User: The target is the inhibitor of g-type lysozyme from Avibacterium: MKRLMLPLLGLGALFTLAGCAESSSKTENVPQVVIENQGFIQHYKGKIVGYDFKSYHFKANAGQVVTLTLKTTGDAEAFLFDREGYIYGEPYVLPLSGDHEVRVAQPRNSARKGKSASYELEIKVE
The starting binder is a nanobody: EVQLVESGGGVVQPGGSLRLSCAASGSTSGLIAMAWYRQAPGKQRELVALINSGGGLYSADSVKGRFTISRVNAKDTVYLQMNSLRPEDTALYYCYMLLERDSRYTDYWGQGTLVTVSS

The two are predicted to dock like this:
Amino acid sequence: MKRLMLPLLGLGALFTLAGCAESSSKTENVPQVVIENQGFIQHYKGKIVGYDFKSYHFKANAGQVVTLTLKTTGDAEAFLFDREGYIYGEPYVLPLSGDHEVRVAQPRNSARKGKSASYELEIKVE
Amino acid sequence: EVQLVESGGGVVQPGGSLRLSCAASGSTSGLIAMAWYRQAPGKQRELVALINSGGGLYSADSVKGRFTISRVNAKDTVYLQMNSLRPEDTALYYCYMLLERDSRYTDYWGQGTLVTVSS
């Protein structure tokens, strides 16, 4: 049995929906989207104020390498959310396939002061 | 349990070549990626080259066109061919493998092989 969540496998069940990730709120048994192991680059522009953050999602496979580049007018930082050992500016080997989230936010001290930051984000996957 | 053993390091003149190899002992079922990292004195460890189970490749910009990672026919051995070596390539080179087992992702590191590029 795969560790992917949910024996959504009931007899005649409507558990074909991957909603087991959402509705069961556990490790999902839904098949991961298998993406061809090809690189891509995504570019974004944005602005954040205070404690706001922006999220950017991309799909990629385990073993692909992600590099984030952020240019900003303020104190904004970019990172891979919920990824152990991520260090900004360093290529990061993805430990799992599927959806990945990049967040752009400000450090707590800057956020508390209500600062704003404009930015350009590059997400490079190889 | 996986143990990684690097070999092929040594002293070479600028412009020279070396081939590093890394052999895994133990089962590598669930292999996701194999890579080489390096760490020069006083610097952070950096990813140099990677090959994943889908055949995808990564090379750091500093080594593109000079270093080539390869894998021997679904074996547990990975190579790094290093051509046109420069003094700044001097570092301890580490073999790395990422595996999926028991619904967990686990990385393994070798102890490193020293490459010195010097006249």
Where do they meet?

Advisor: On a largely nonpolar patch of strands and loops. Numbering sequentially, the binder's Leu47, Leu50 and Tyr58 gather around the target's Val65, Pro91 and Val93. Binder Ile32 rests on target Ala62, and binder Tyr105 on target Pro95 and Leu96. The nanobody's Asn52 hydrogen bonds to the target's Gly63 backbone, and its Lys64 forms a salt bridge with target Glu126. All structures and outcomes here are computed by a model that rates the interface, not measured.

User: What happens with isoleucine 32 to leucine in the binder's CDR1, plus glycine 55 to serine in CDR2?

Advisor: The variant is a poorer predicted binder. The pose shifts, Leu32 only grazes target Ala62, and Ser55 merely brushes target Asn37. Leucine branches differently from isoleucine and may fit less snugly, though either replacement could be responsible.

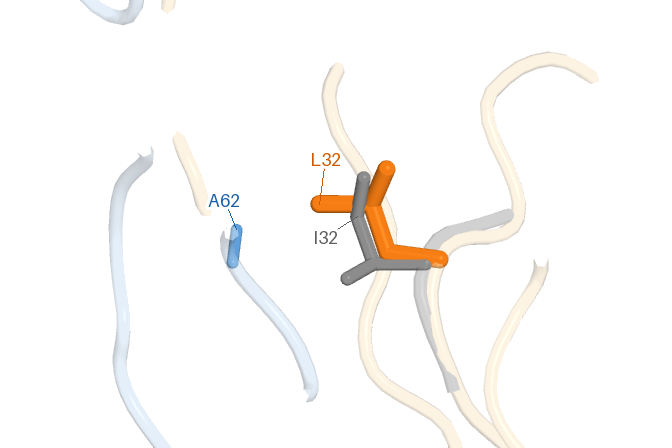
Isoleucine 32 to leucine by target Ala62, with the old binder overlaid on the new pose: old side chain gray, new orange, target blue. Here and below, any dashes link polar atoms that lie close in one sampled model; the description keeps to bonds found in a majority of the models.

User: And isoleucine 32 to phenylalanine, leucine 50 to valine, glycine 56 to histidine and tyrosine 105 to arginine?

Advisor: Predicted affinity decreases. Phe32 adds target Pro95, while His56 reaches target Asn37 and hydrogen bonds to the Glu126 backbone. However, Val50 cedes target Val93 to binder Leu47, Arg105 loses target Leu96, and Asn52 lets go of target Gly63. The losses seem to outweigh the gains.

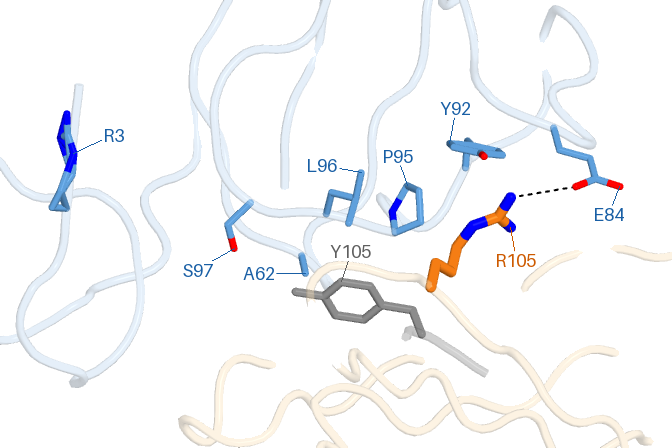
Tyrosine 105 to arginine near target Pro95, Leu96 and Ser97.

User: What about glutamate 100 to arginine with aspartate 107 to threonine, both in CDR3?

Advisor: This scores far below the parent sequence, and no reliable pose emerges. Neither original residue holds a steady contact, so the contacts offer no explanation. The loop becomes more positive, which might matter.

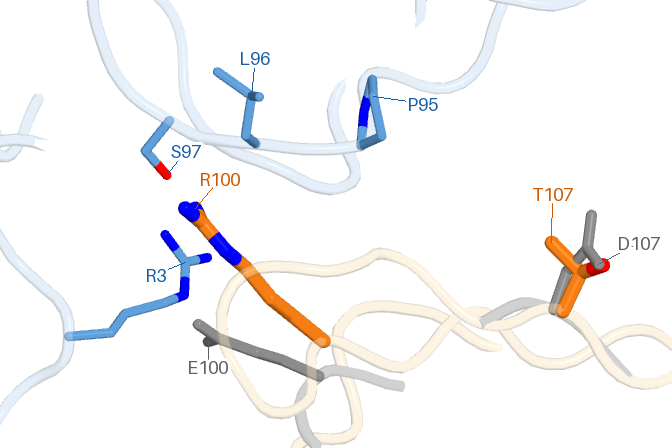
Glutamate 100 to arginine and aspartate 107 to threonine, overlaid on the parent's pose near target Arg3, Pro95 and Leu96.

User: Leucine 50 to methionine with serine 103 to glutamate?

Advisor: Predicted affinity decreases sharply, leaving the binder's placement uncertain. Leu50 normally sits on target Val65 and Val93, whereas Ser103 has no lasting contact. A longer, floppier methionine may suit those valines poorly, but its effect is not isolated.

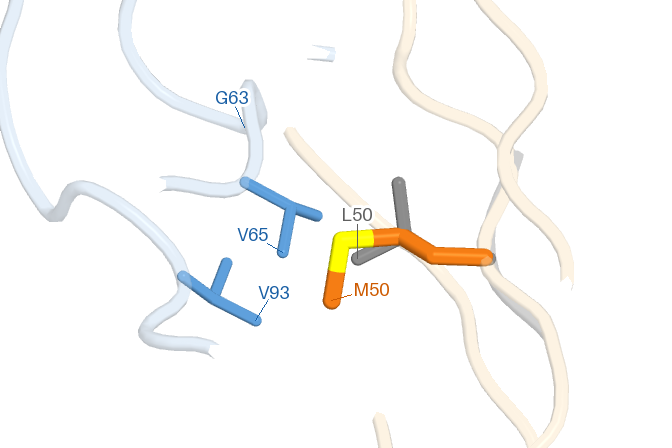
Leucine 50 to methionine, overlaid on the parent's pose by target Gly63, Val65 and Val93.

User: How does isoleucine 32 to leucine fare with tyrosine 105 to glutamate?

Advisor: It is a much poorer predicted binder, with no dependable pose. The pair alters the contacts with target Ala62 and with neighbouring Pro95 and Leu96 at once, perhaps more than this side of the interface tolerates.

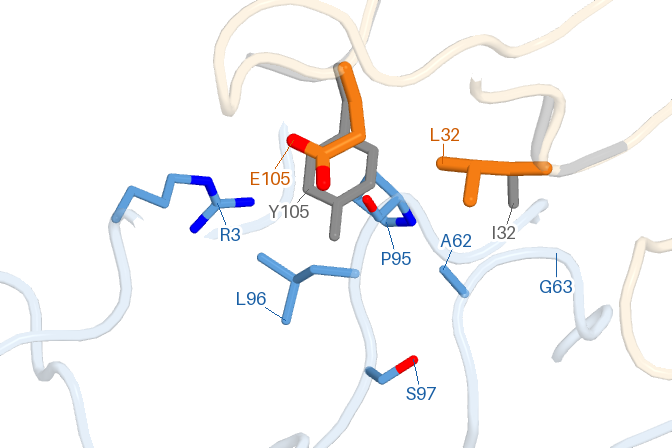
Tyrosine 105 to glutamate and isoleucine 32 to leucine, overlaid on the parent's pose near target Ala62, Pro95 and Leu96.

User: And tyrosine 105 to glutamate with aspartate 107 to threonine?

Advisor: Predicted affinity increases, and this becomes the parent sequence. In a shifted pose, Glu105 lies on target Pro95 and Leu96 as tyrosine did, presumably using its nonpolar stem. Thr107 stays free of steady contacts, so the gain has no evident source. Both replacements appear in earlier, poorer variants, which casts suspicion on their partners there, Leu32 and Arg100.

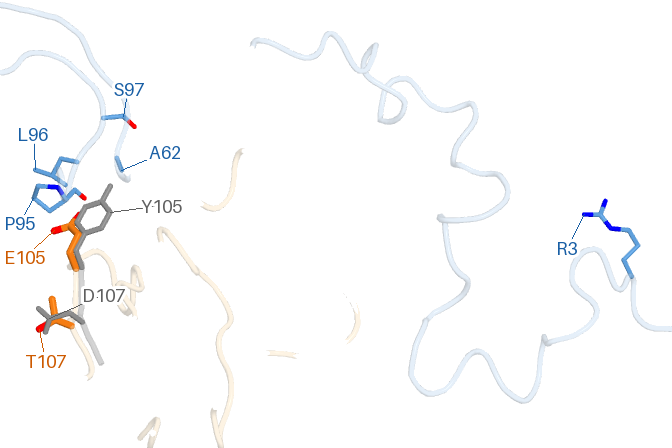
Tyrosine 105 to glutamate and aspartate 107 to threonine near target Arg3, Pro95 and Leu96.

User: What of isoleucine 32 to proline with glycine 54 to serine?

Advisor: The variant scores far below the parent sequence. It docks differently, with position 32 off target Ala62 and position 54 no longer skimming target Asn37. Introducing proline and removing glycine both restrict the backbone, so either could reshape its loop.

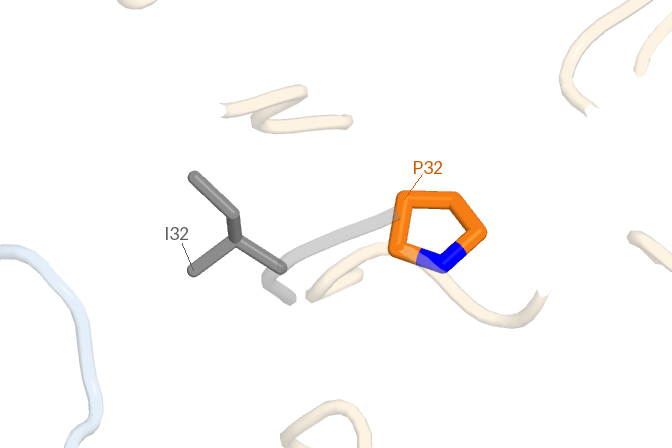
Isoleucine 32 to proline, with the old binder overlaid on the new pose and no target residue near enough to draw.

User: Isoleucine 32 to valine with leucine 50 to valine?

Advisor: Predicted affinity is about unchanged, so the parent sequence stays. Val32 keeps target Ala62, and Val50 keeps Val65 but loses Val93. As the pose shifts, binder Leu47 takes over Val93 and binder Leu98 meets target Pro95, apparently compensating for the shorter side chains.

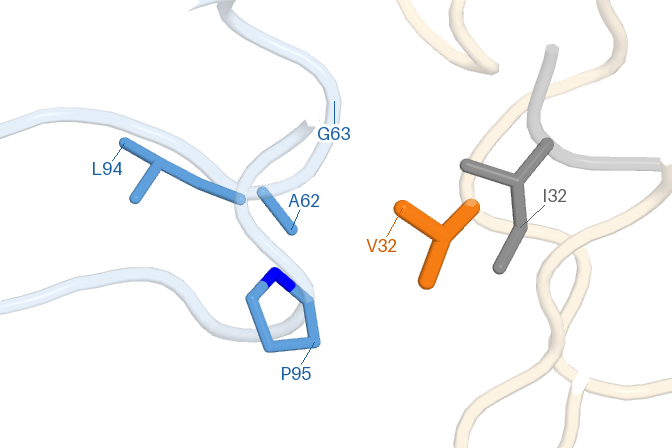
Isoleucine 32 to valine near target Ala62, Gly63 and Pro95.

User: What about tyrosine 58 to tryptophan in CDR2, with glutamate 105 to aspartate?

Advisor: That gives a poorer predicted binder. Trp58 retains target Val65, Pro91 and Glu126, adding a hydrogen bond to Glu126. But the pose moves, Asp105 leaves target Pro95 and Leu96, Leu50 loses target Val65, and Asn52 loses target Gly63. Aspartate may be too short to reach, or the larger ring may displace its neighbours.

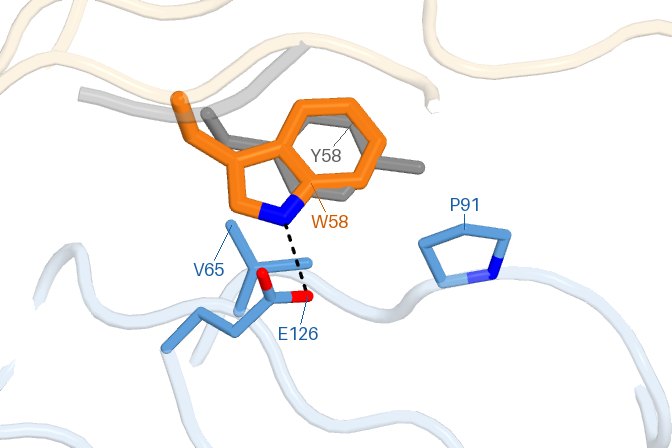
Tyrosine 58 to tryptophan beside target Val65, Pro91 and Glu126.

User: And isoleucine 32 to leucine with tyrosine 58 to serine?

Advisor: Predicted affinity decreases steeply, and the model finds no convincing arrangement. Serine is probably too small to replace a ring spanning target Val65, Pro91 and Glu126. Yet Leu32 also accompanies a decline each time it appears, so the cause remains open.

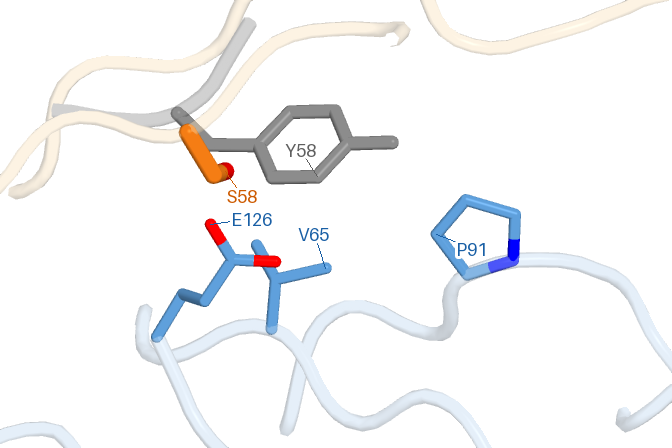
Tyrosine 58 to serine, overlaid on the parent's pose by target Val65, Pro91 and Glu126.

User: Tyrosine 96 to isoleucine with glutamate 105 to methionine, both in CDR3?

Advisor: This is a far poorer predicted binder. It adopts another pose, where Met105 touches target Phe15 and Pro95 but not Leu96. Binder position 96 loses its faint contact with target Val93. Sitting at the base of CDR3, that tyrosine may support the loop more than it grips the target.

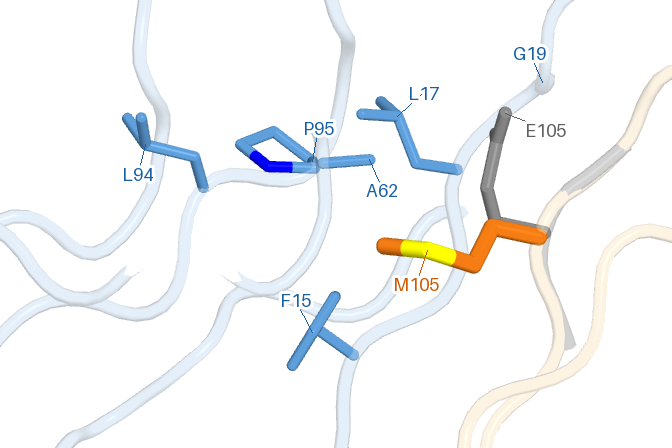
Glutamate 105 to methionine near target Phe15 and Pro95, with the old binder overlaid on the new pose.

User: How about arginine 104 to aspartate with glutamate 105 to phenylalanine?

Advisor: It scores above the parent sequence and takes its place. The pose shifts, and Phe105 covers target Pro95 and Leu96, a nonpolar surface that should suit an aromatic ring. Position 104 has no steady contact before or after, though its charge reversal could also contribute.

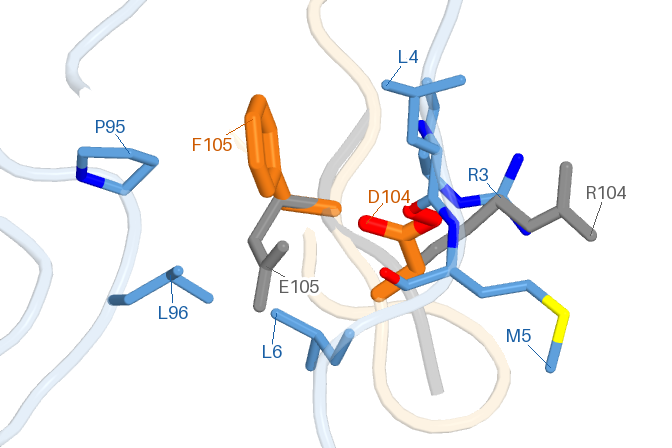
Glutamate 105 to phenylalanine and arginine 104 to aspartate near target Arg3, Leu4, Pro95 and Leu96, with the old binder overlaid on the new pose.

User: And isoleucine 32 to glutamate, leucine 57 to isoleucine, glutamate 100 to alanine and arginine 101 to serine?

Advisor: The variant is a better predicted binder, and all four replacements carry forward. Glu32 still rests on target Ala62, while position 57 loses a glancing contact with target Glu126. Ala100 now brushes target Pro95 and Leu96, Ser101 brushes Leu96, and binder Leu98 settles on Pro95. Smaller, uncharged side chains may let CDR3 approach more closely, but no single replacement can take the credit.

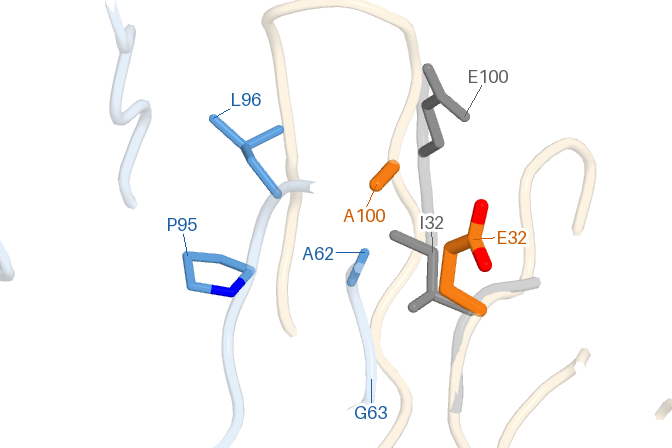
Isoleucine 32 to glutamate and glutamate 100 to alanine near target Ala62, Pro95 and Leu96.

User: What happens with serine 103 to leucine and phenylalanine 105 to glutamine?

Advisor: Predicted affinity decreases. In the current parent sequence, Phe105 reaches target Leu4 as well as Pro95 and Leu96. In a shifted pose, Gln105 keeps the latter pair and hydrogen bonds to the Pro95 backbone, but loses Leu4. Position 103 also stops grazing Leu96. The new bond seems not to repay the lost nonpolar contact.

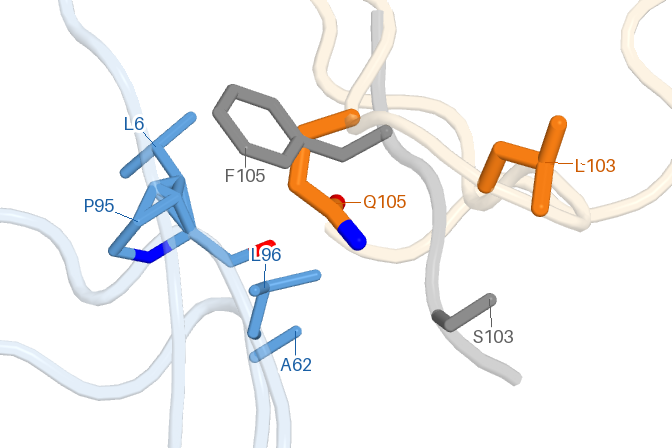
Phenylalanine 105 to glutamine and serine 103 to leucine near target Pro95 and Leu96, with the old binder overlaid on the new pose.

User: Threonine 28 to isoleucine with glycine 30 to asparagine, in CDR1?

Advisor: The variant scores about level with the parent sequence, which is retained. Neither position engages the target steadily before or after, consistent with so little effect.

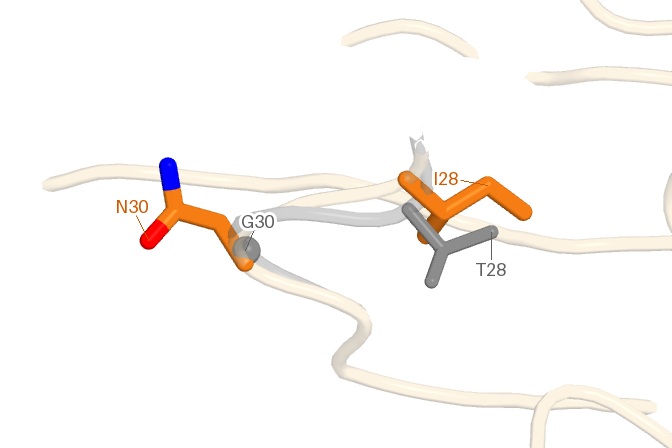
Threonine 28 to isoleucine and glycine 30 to asparagine, with the old binder overlaid on the new pose and no target residue near enough to draw.

User: And serine 103 to glycine with aspartate 104 to leucine?

Advisor: This is a much poorer predicted binder. Position 103 loses its light touch on target Leu96, and position 104 its light touches on target Arg3, Met5 and Leu96. Those hardly explain so large a drop. Glycine may loosen the loop, or aspartate's charge may be useful near Arg3.

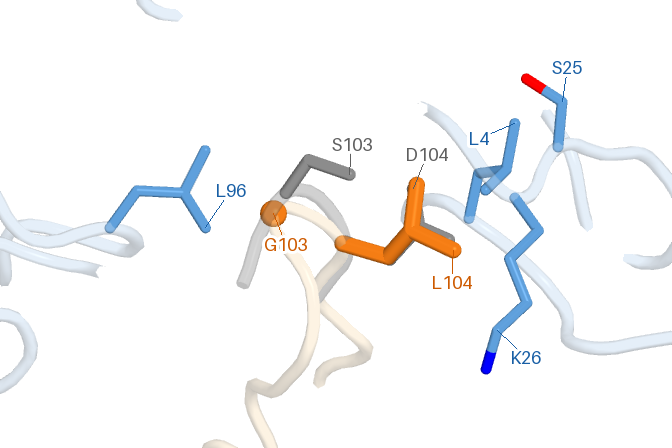
Aspartate 104 to leucine and serine 103 to glycine near target Leu4 and Leu96, with the old binder overlaid on the new pose.

User: What about threonine 28 to isoleucine with threonine 106 to serine, in CDR3?

Advisor: Predicted affinity holds roughly steady, and the parent sequence stands. The pose shifts, Ile28 again makes no lasting contact, and position 106 gives up only a marginal touch on target Met1.

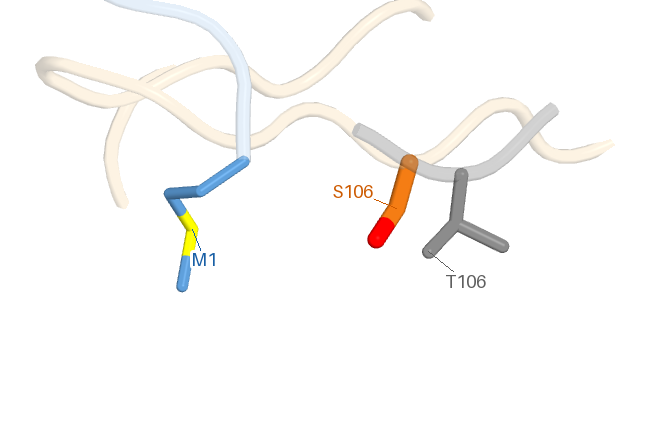
Threonine 106 to serine near target Met1.

User: And alanine 33 to tryptophan, asparagine 52 to proline, serine 101 to threonine and aspartate 104 to glutamate?

Advisor: It scores far below the parent sequence, with no trustworthy pose. Ala33 just skims target Gly63, so tryptophan may crowd that spot, and proline cannot donate Asn52's hydrogen bond to the Gly63 backbone. The two CDR3 replacements, at the fringe near target Leu96, are milder but cannot be ruled out.

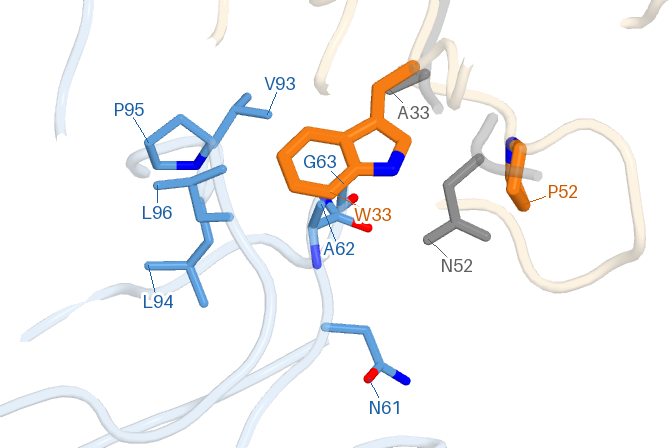
Alanine 33 to tryptophan and asparagine 52 to proline, overlaid on the parent's pose near target Ala62, Gly63 and Val93.

User: Which design comes out best?

Advisor: The one carrying Glu32, Ile57, Ala100, Ser101, Asp104, Phe105 and Thr107. It is a far better predicted binder than the start, with a confidently modelled interface.
Its sequence is: EVQLVESGGGVVQPGGSLRLSCAASGSTSGLEAMAWYRQAPGKQRELVALINSGGGIYSADSVKGRFTISRVNAKDTVYLQMNSLRPEDTALYYCYMLLASDSDFTTYWGQGTLVTVSS

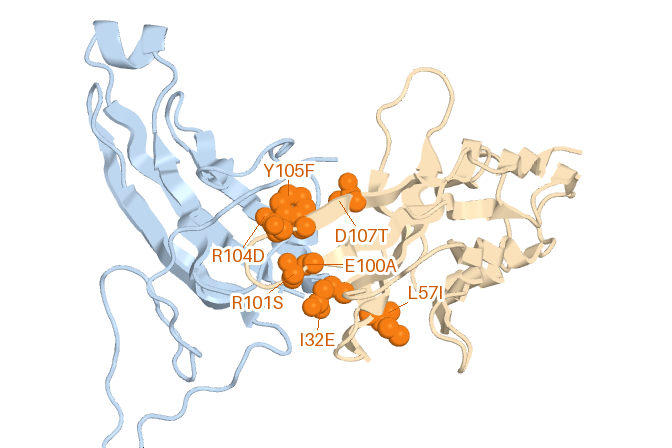
The final complex, with the target pale blue, the binder pale orange and side chains differing from the start as orange spheres.

User: So what does this target want from a binder?

Advisor: The predictions favor nonpolar cover on two patches. Target Val65, Pro91 and Val93 take aliphatic side chains at binder positions 47 and 50, with tyrosine at 58. Target Pro95, Leu96 and Leu4 take phenylalanine at 105, helped on Pro95 by Leu98, although glutamate at 105 also works on Pro95 and Leu96. Between the patches, Asn52 supplies a hydrogen bond to the target's Gly63 backbone, and position 32 meets target Ala62 with isoleucine, valine or glutamate. Small residues at 100 and 101 and aspartate at 104 accompany the best predicted binding.

The predictions disfavor variants with leucine or proline at 32, bulk at 33, proline at 52, serine at 58, arginine at 100, or replacements of Tyr96 and Ser103. They also disfavor gaining a hydrogen bond at the expense of existing packing. Because every variant combines replacements, these preferences are inferences rather than isolated effects.